User: The target is 2-iminobutanoate/2-iminopropanoate deaminase.

Target sequence: MSAVIRKIIHTAAAPAAIGPYSQAVLVDRTVYVSGQIGLDAASGQLVAGGVLPQTKQALMNMGEILKAAGCGYENVVKTTVLLTDINEFNNVNDVYKQFFSSNPPARAAYQVSALPKGALVEIEAVAVLGPFTEAS

Starting minibinder: SRAERFRRFIRRVARRLKREGYMPSEVAMRTYRILNELAKRMSQEEADELYAVAGEVLDEELARQ

Predicted structure:
Amino acid sequence: MSAVIRKIIHTAAAPAAIGPYSQAVLVDRTVYVSGQIGLDAASGQLVAGGVLPQTKQALMNMGEILKAAGCGYENVVKTTVLLTDINEFNNVNDVYKQFFSSNPPARAAYQVSALPKGALVEIEAVAVLGPFTEAS
Amino acid sequence: SRAERFRRFIRRVARRLKREGYMPSEVAMRTYRILNELAKRMSQEEADELYAVAGEVLDEELARQ
Repeated sequence: MSAVIRKIIHTAAAPAAIGPYSQAVLVDRTVYVSGQIGLDAASGQLVAGGVLPQTKQALMNMGEILKAAGCGYENVVKTTVLLTDINEFNNVNDVYKQFFSSNPPARAAYQVSALPKGALVEIEAVAVLGPFTEAS
Repeated sequence: SRAERFRRFIRRVARRLKREGYMPSEVAMRTYRILNELAKRMSQEEADELYAVAGEVLDEELARQ
């Protein structure tokens, strides 16, 4: 029986892990991406301007981690969107759809009491290394 | 106007990336990466306008894909 392959994913192009977690973990062909908030990778601070810039930055951070894992947004099959104010969900969607336009991932979205560093949005993802064959 | 200059620039970037064959998500990501570098040299007020315009332009350009 062959061992399961596990790879810890790291890139300096995304915010460093500041606790007991990895940016992502690859297990065989599946990538588990940690929840991303709108931090600037270099400064470690939330980007200014509220939920729209934070969503954009969170998804850019996710994209850098996906690239380090050997894939891209098109490989994402599931996302979870956490918000501190569910009334902002349409605003989050306006940005989100720019990154997940065709064959979008399955998704859950819900409100939480708080997010790290006072973030307004956090997005985690599961991706699968391709290539995909699309079933009809 | 500054908004119109931003709009023309962002549209040109997005269309170039589309011609290069990037998927819509990669067009968005790469466009925002370029804008992030430009924003480092802007006031917060200028950067806010840049990103507001970018959202509008990318919605238009990626809908045509």

All structures and binding outcomes here are computed rather than measured.

What does the binder edit Arg33→Leu do to affinity for the target?

Expert: It reduces predicted affinity, so the starting design remains the template, the best design so far. Arg33, on binder helix 2, forms a salt bridge with target Glu64, though it also lies near the like charge of target Lys67. Leucine cannot form that bridge, but the variant has no reliable bound model to confirm the cause.

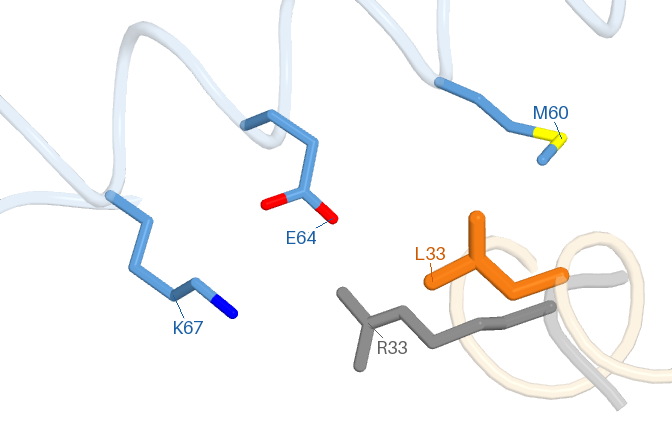
Arg33→Leu near target Met60, Glu64 and Lys67, with the old side chain gray, the new one orange and target residues blue. Throughout, dashed lines are the polar contacts of just the one model drawn; only those that persist from model to model count as bonds in the text.

User: Rank Tyr51→Pro + Asp59→Val against the template: which binds more strongly?

Expert: The template is predicted to, and it stays. On binder helix 3, Tyr51 rests against target Lys56 and Asp59 hydrogen-bonds to target Gln98. The variant cannot be placed with confidence. Proline may disrupt the helix and valine's side chain cannot hydrogen-bond, so either edit could be responsible.

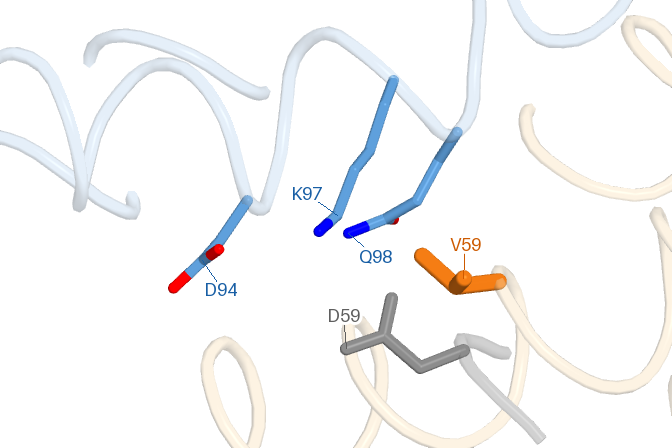
Asp59→Val beside target Asp94, Lys97 and Gln98.

User: Which direction does affinity move with Ser25→Gly?

Expert: Sharply upward in the prediction, making this the new template. Ser25, on binder helix 2, sits against target Tyr73 and Phe99 and hydrogen-bonds to target Glu74. Glycine only grazes target Tyr73, Gln98 and Phe99, but binder Ala28 now reaches that Phe99. Removing the side chain may let the helix settle better, even though binder Asn36 and Tyr51 lose some packing and binder Arg30 nears the like-charged target Lys67.

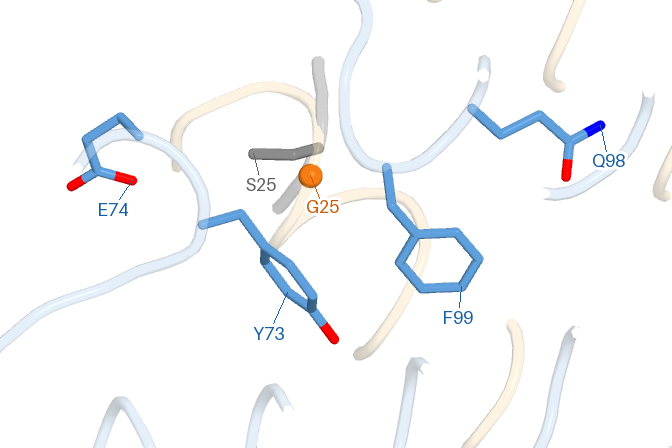
Ser25→Gly among target Tyr73, Glu74, Gln98 and Phe99.

User: Tell me plainly whether Arg33→Ser helps or harms binding.

Expert: Neither, really, by prediction, so the template keeps Arg33. Serine gives up the salt bridge to target Glu64 and only brushes target Met60. It also removes a positive charge near target Lys67, which may offset the loss. The bridge appears dispensable in this template.

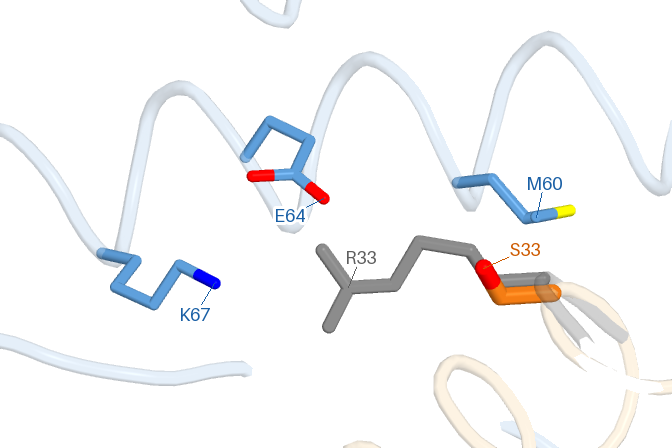
Arg33→Ser with target Met60, Glu64 and Lys67.

User: Is the Leu62→Ser variant expected to keep, gain or lose binding?

Expert: It is expected to keep it, and the template is unchanged. Leu62, on binder helix 3, lies against target Gln98, whereas serine just skims target Ser101. Binder Leu58 picks up contact with that glutamine, perhaps compensating.

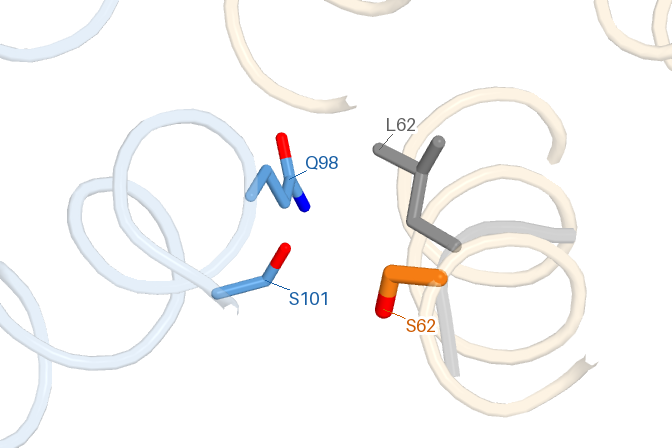
Leu62→Ser near target Gln98 and Ser101.

User: What does Ala28→Trp + Arg33→Lys do to affinity?

Expert: It greatly reduces predicted affinity, and both edits are dropped. Ala28, on binder helix 2, fits against target Gln98 and Phe99, while binder Arg33 pairs with target Glu64. No dependable bound arrangement emerges. Since lysine keeps the charge and serine is tolerated at 33, crowding by tryptophan is the likelier cause, though it is not tested alone.

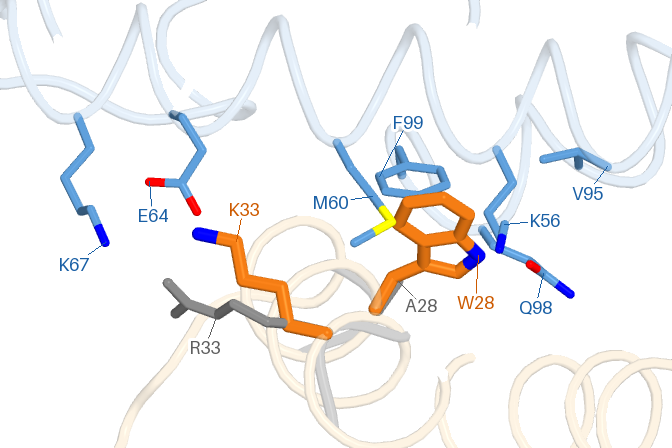
Ala28→Trp + Arg33→Lys laid onto the template's pose, with target Lys56, Met60, Glu64, Lys67, Val95, Gln98 and Phe99.

User: Which binds more strongly, Met23→Ile + Ala28→Phe or the template?

Expert: The template, by a wide predicted margin, so it stays. Met23, in a binder loop, leans on target Glu74, and binder Ala28 on target Gln98 and Phe99. The variant's contacts are uncertain. Another large loss with an aromatic at 28 suggests little room there, but the branched isoleucine may contribute.

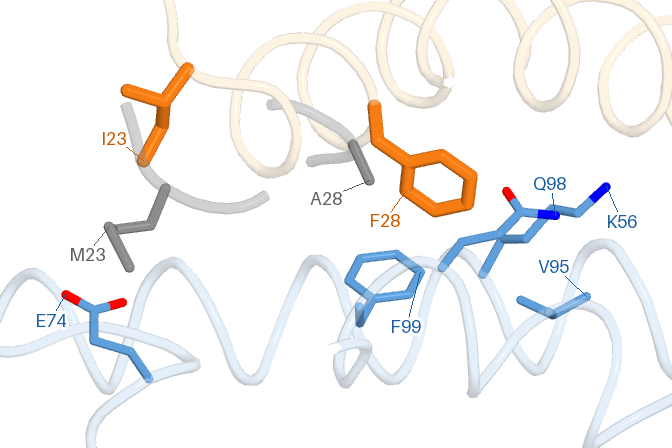
Met23→Ile + Ala28→Phe with target Lys56, Glu74, Val95, Gln98 and Phe99.

User: Which way does affinity move with Met23→His?

Expert: Downward, as modelled, so the template keeps Met23. Histidine retains the loop's contact with target Glu74 and adds target Tyr73, but binder Asn36 loses its hydrogen bond to target Lys56. Accommodating the ring may shift the binder at the expense of that distant bond.

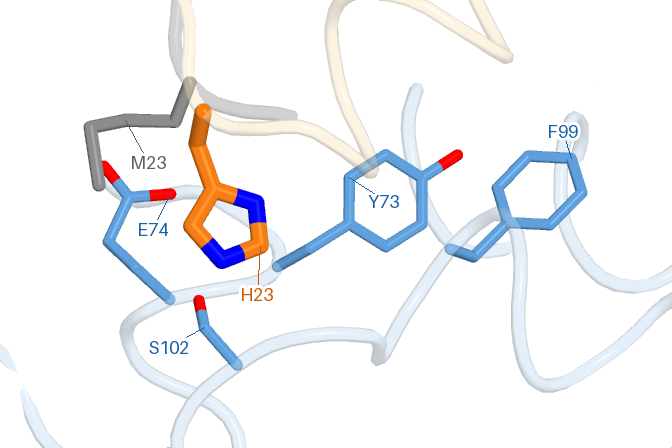
Met23→His near target Tyr73, Glu74, Phe99 and Ser102.

User: Does Glu26→Thr + Gly55→Leu help or harm binding?

Expert: It helps predicted binding, and both edits enter the template. Leu55, on binder helix 3, keeps glycine's backbone hydrogen bond to target Gln98 and adds packing against target Asp94 and Val95. Binder Leu58 now meets target Gln98, while binder Asp59 trades its bond to that residue for a salt bridge with target Lys97. On binder helix 2, Glu26 grazes target Lys67 and Tyr73, and threonine only the latter. Leucine filling empty space is a plausible explanation, but the two edits are not separated.

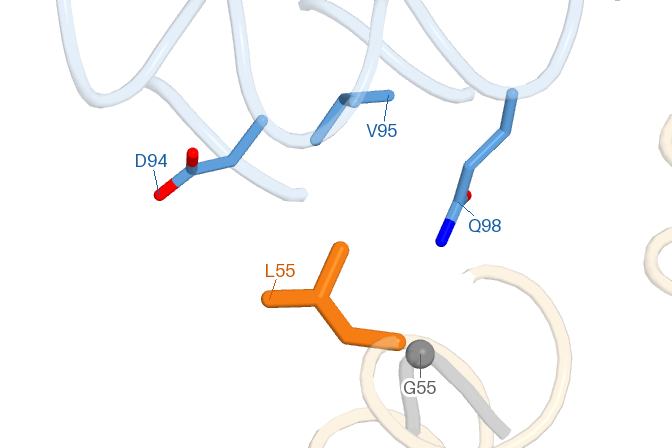
Gly55→Leu beside target Asp94, Val95 and Gln98.

User: Should Met23→Gln + Arg33→Trp keep, gain or lose binding?

Expert: It is predicted to keep it, and neither edit is carried forward. Binder Gln23 rests on target Glu74 as methionine does. Binder Trp33 replaces the salt bridge to target Glu64 with a hydrogen bond, and lies against both that residue and target Met60. These contacts may make up for the lost charge pair.

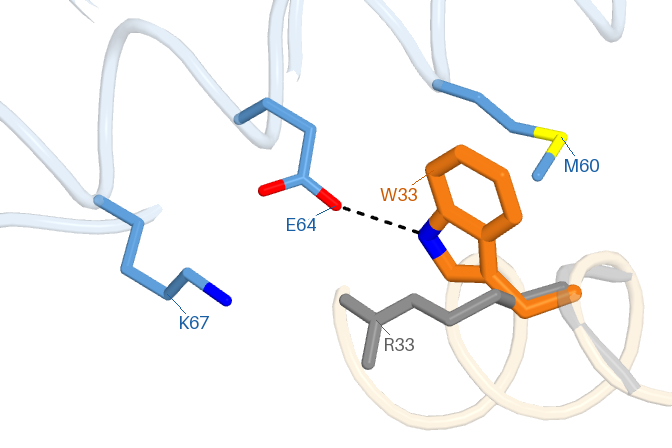
Arg33→Trp with target Met60, Glu64 and Lys67.

User: What happens to affinity with Gly25→Phe + Leu62→His?

Expert: Computed affinity falls steeply, and the template stands. Binder Gly25 lightly touches target Tyr73, Gln98 and Phe99, and binder Leu62 sits on that Gln98. The variant has no trustworthy placement. Because glycine outperforms even serine at 25, a phenyl ring probably does not fit, although histidine's share is unknown.

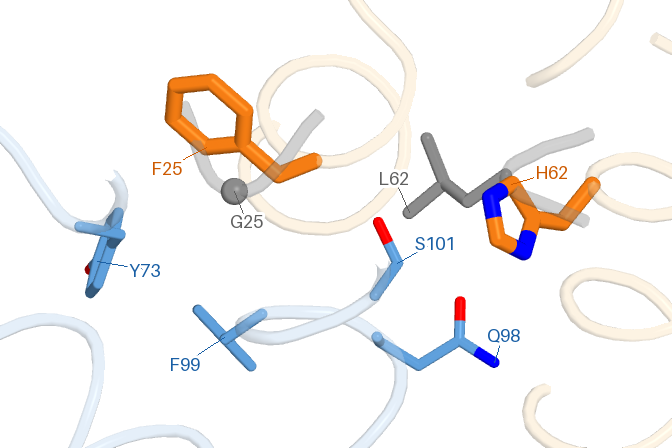
Gly25→Phe + Leu62→His near target Tyr73, Gln98, Phe99 and Ser101.

User: Rank Ala54→Phe against the template.

Expert: The template is predicted to bind far more strongly and is retained. Ala54, on binder helix 3, makes only glancing contact with target Gln98, and the variant cannot be positioned reliably. The contacts do not explain so large a loss, though the ring might crowd the interface or the binder's own helices.

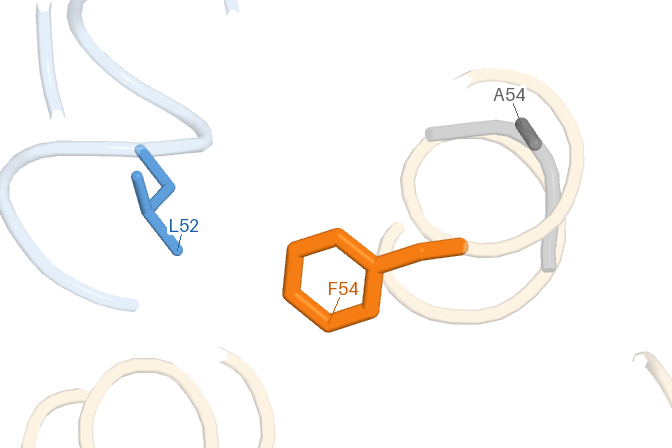
Ala54→Phe with target Leu52.

User: Where does affinity go with Met29→Pro + Asn36→Asp?

Expert: Downward in the prediction, so neither helix 2 edit is kept. Binder Met29 covers target Met60, Gly63 and Tyr73, while proline meets target Tyr73 and Phe99. Binder Asp36 forms a salt bridge with target Lys56 in place of asparagine's hydrogen bonds to target Lys56 and Gln57. Binder Leu55 gains target Leu52, but binder Ala28 and Leu58 lose packing. Helix strain from proline or the lost hydrogen bonds could each matter.

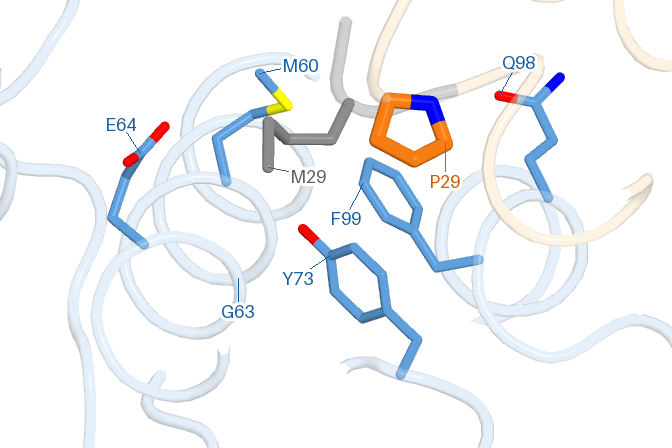
Met29→Pro among target Met60, Gly63, Glu64, Tyr73, Gln98 and Phe99.

User: Plainly, does Ala63→Val help or harm?

Expert: It helps modelled binding and joins the template. Ala63, near the end of binder helix 3, has no consistent target contact, whereas valine reaches target Lys97 and Gln98. Binder Leu62 exchanges its packing on that glutamine for a backbone hydrogen bond to target Ser101. The larger nonpolar side chain probably helps seat the helix end.

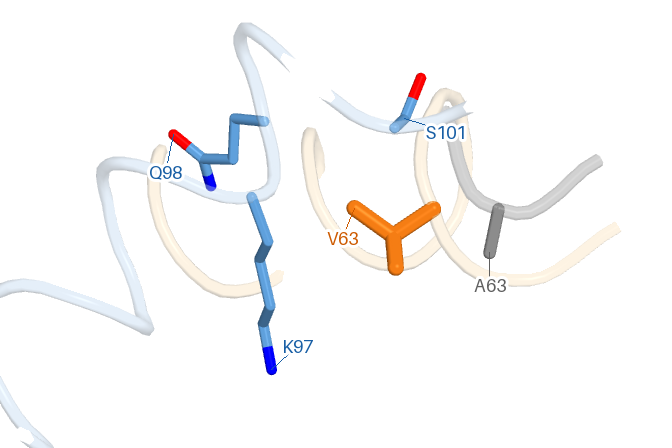
Ala63→Val beside target Lys97, Gln98 and Ser101.

User: Is Tyr32→Phe + Tyr51→Met likely to keep, gain or lose binding?

Expert: It is expected to gain binding, and becomes the template. Phe32, on binder helix 2, keeps tyrosine's packing against target Lys56, Met60 and Phe99 but loses the hydrogen bond to target Gln98. Binder Tyr51 only brushes target Lys56, while the flexible methionine settles against both it and target Leu52. Binder Leu55 also reaches that leucine, and the backbone hydrogen bond to target Gln98 passes from binder Leu55 to Asp59. A better nonpolar fit may explain the gain, but neither edit can be credited alone.

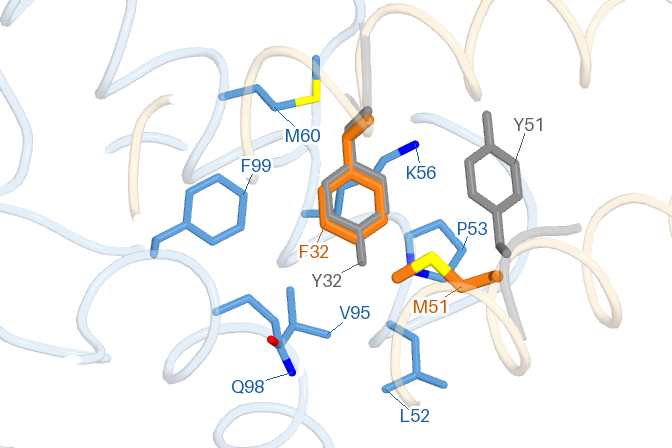
Tyr32→Phe + Tyr51→Met with target Leu52, Pro53, Lys56, Met60, Val95, Gln98 and Phe99.

User: What does Gln44→Met + Leu55→Gln do to affinity?

Expert: It cuts predicted affinity sharply, so the template stays. On binder helix 3, Gln44 scarcely reaches target Ala48 and Gly49, while Leu55 nestles against target Leu52, Asp94 and Val95. The variant's bound position is unresolved. Polar glutamine probably suits that largely nonpolar patch poorly, though an effect of methionine cannot be excluded.

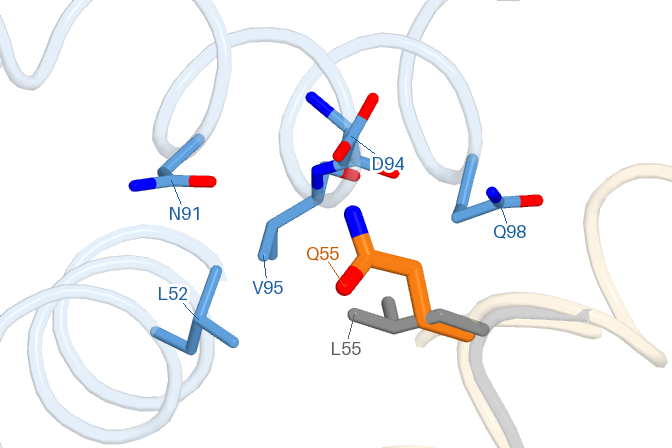
Leu55→Gln laid onto the template's pose, with target Leu52, Asn91, Asp94, Val95 and Gln98.

User: Between Asn36→Tyr and the template, which binds more strongly?

Expert: The template, by a large computed margin, so it keeps Asn36. Asparagine hydrogen-bonds to target Lys56 and Gln57, whereas tyrosine bonds to target Asp40 and rests on target Val47. Binder Met29 gains contact with target Glu64, but binder Phe32 loses target Met60. The bulky ring seems to reach outside the site at the cost of central contacts.

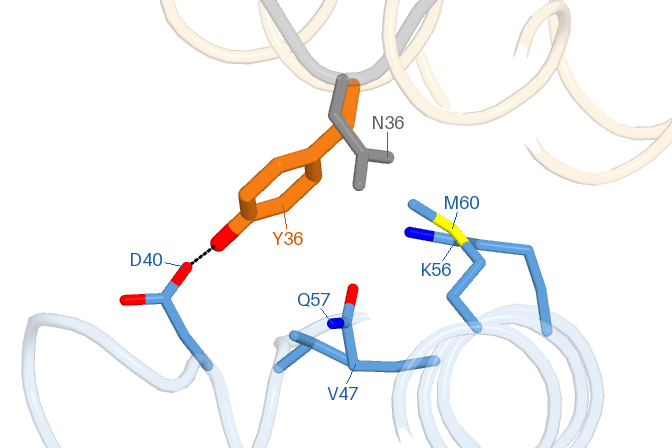
Asn36→Tyr near target Asp40, Val47, Lys56, Gln57 and Met60.

User: Which design is best overall, and what does this target want from a binder?

Expert: The best carries Ser25→Gly + Glu26→Thr + Tyr32→Phe + Tyr51→Met + Gly55→Leu + Ala63→Val. It is predicted to bind far more strongly than the start, with a confidently modelled interface.

Final sequence: SRAERFRRFIRRVARRLKREGYMPGTVAMRTFRILNELAKRMSQEEADELMAVALEVLDEELVRQ

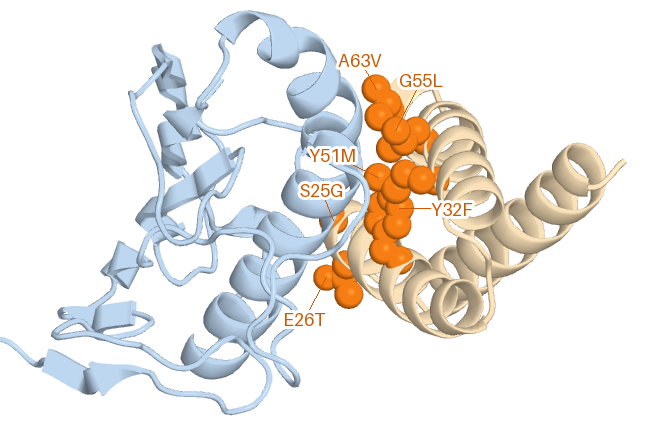
The whole final complex, with the target pale blue, the binder pale orange and side chains that differ from the start as orange spheres.

On binder helix 2, the predictions favor glycine at 25 and probably a small residue at 28, close to target Gln98 and Phe99. Binder Met29 and Phe32 supply nonpolar cover around target Met60, and a compact polar Asn36 bonds to target Lys56 and Gln57. Binder position 33 is more permissive, accepting serine, although leucine fares worse in the starting design. In the preceding loop, methionine at 23 ranks above histidine.

On binder helix 3, the favored designs have medium nonpolar side chains: Met51 and Leu55 around target Leu52, and Leu58 and Val63 along target Gln98. Binder Asp59 adds a charge pair with target Lys97, while position 62 tolerates serine.

The predictions argue against aromatic bulk at binder positions 36 and 54. Less directly, since the evidence comes from paired edits, they also disfavor aromatics at 25 and 28, a polar side chain at 55, and proline within either binding helix.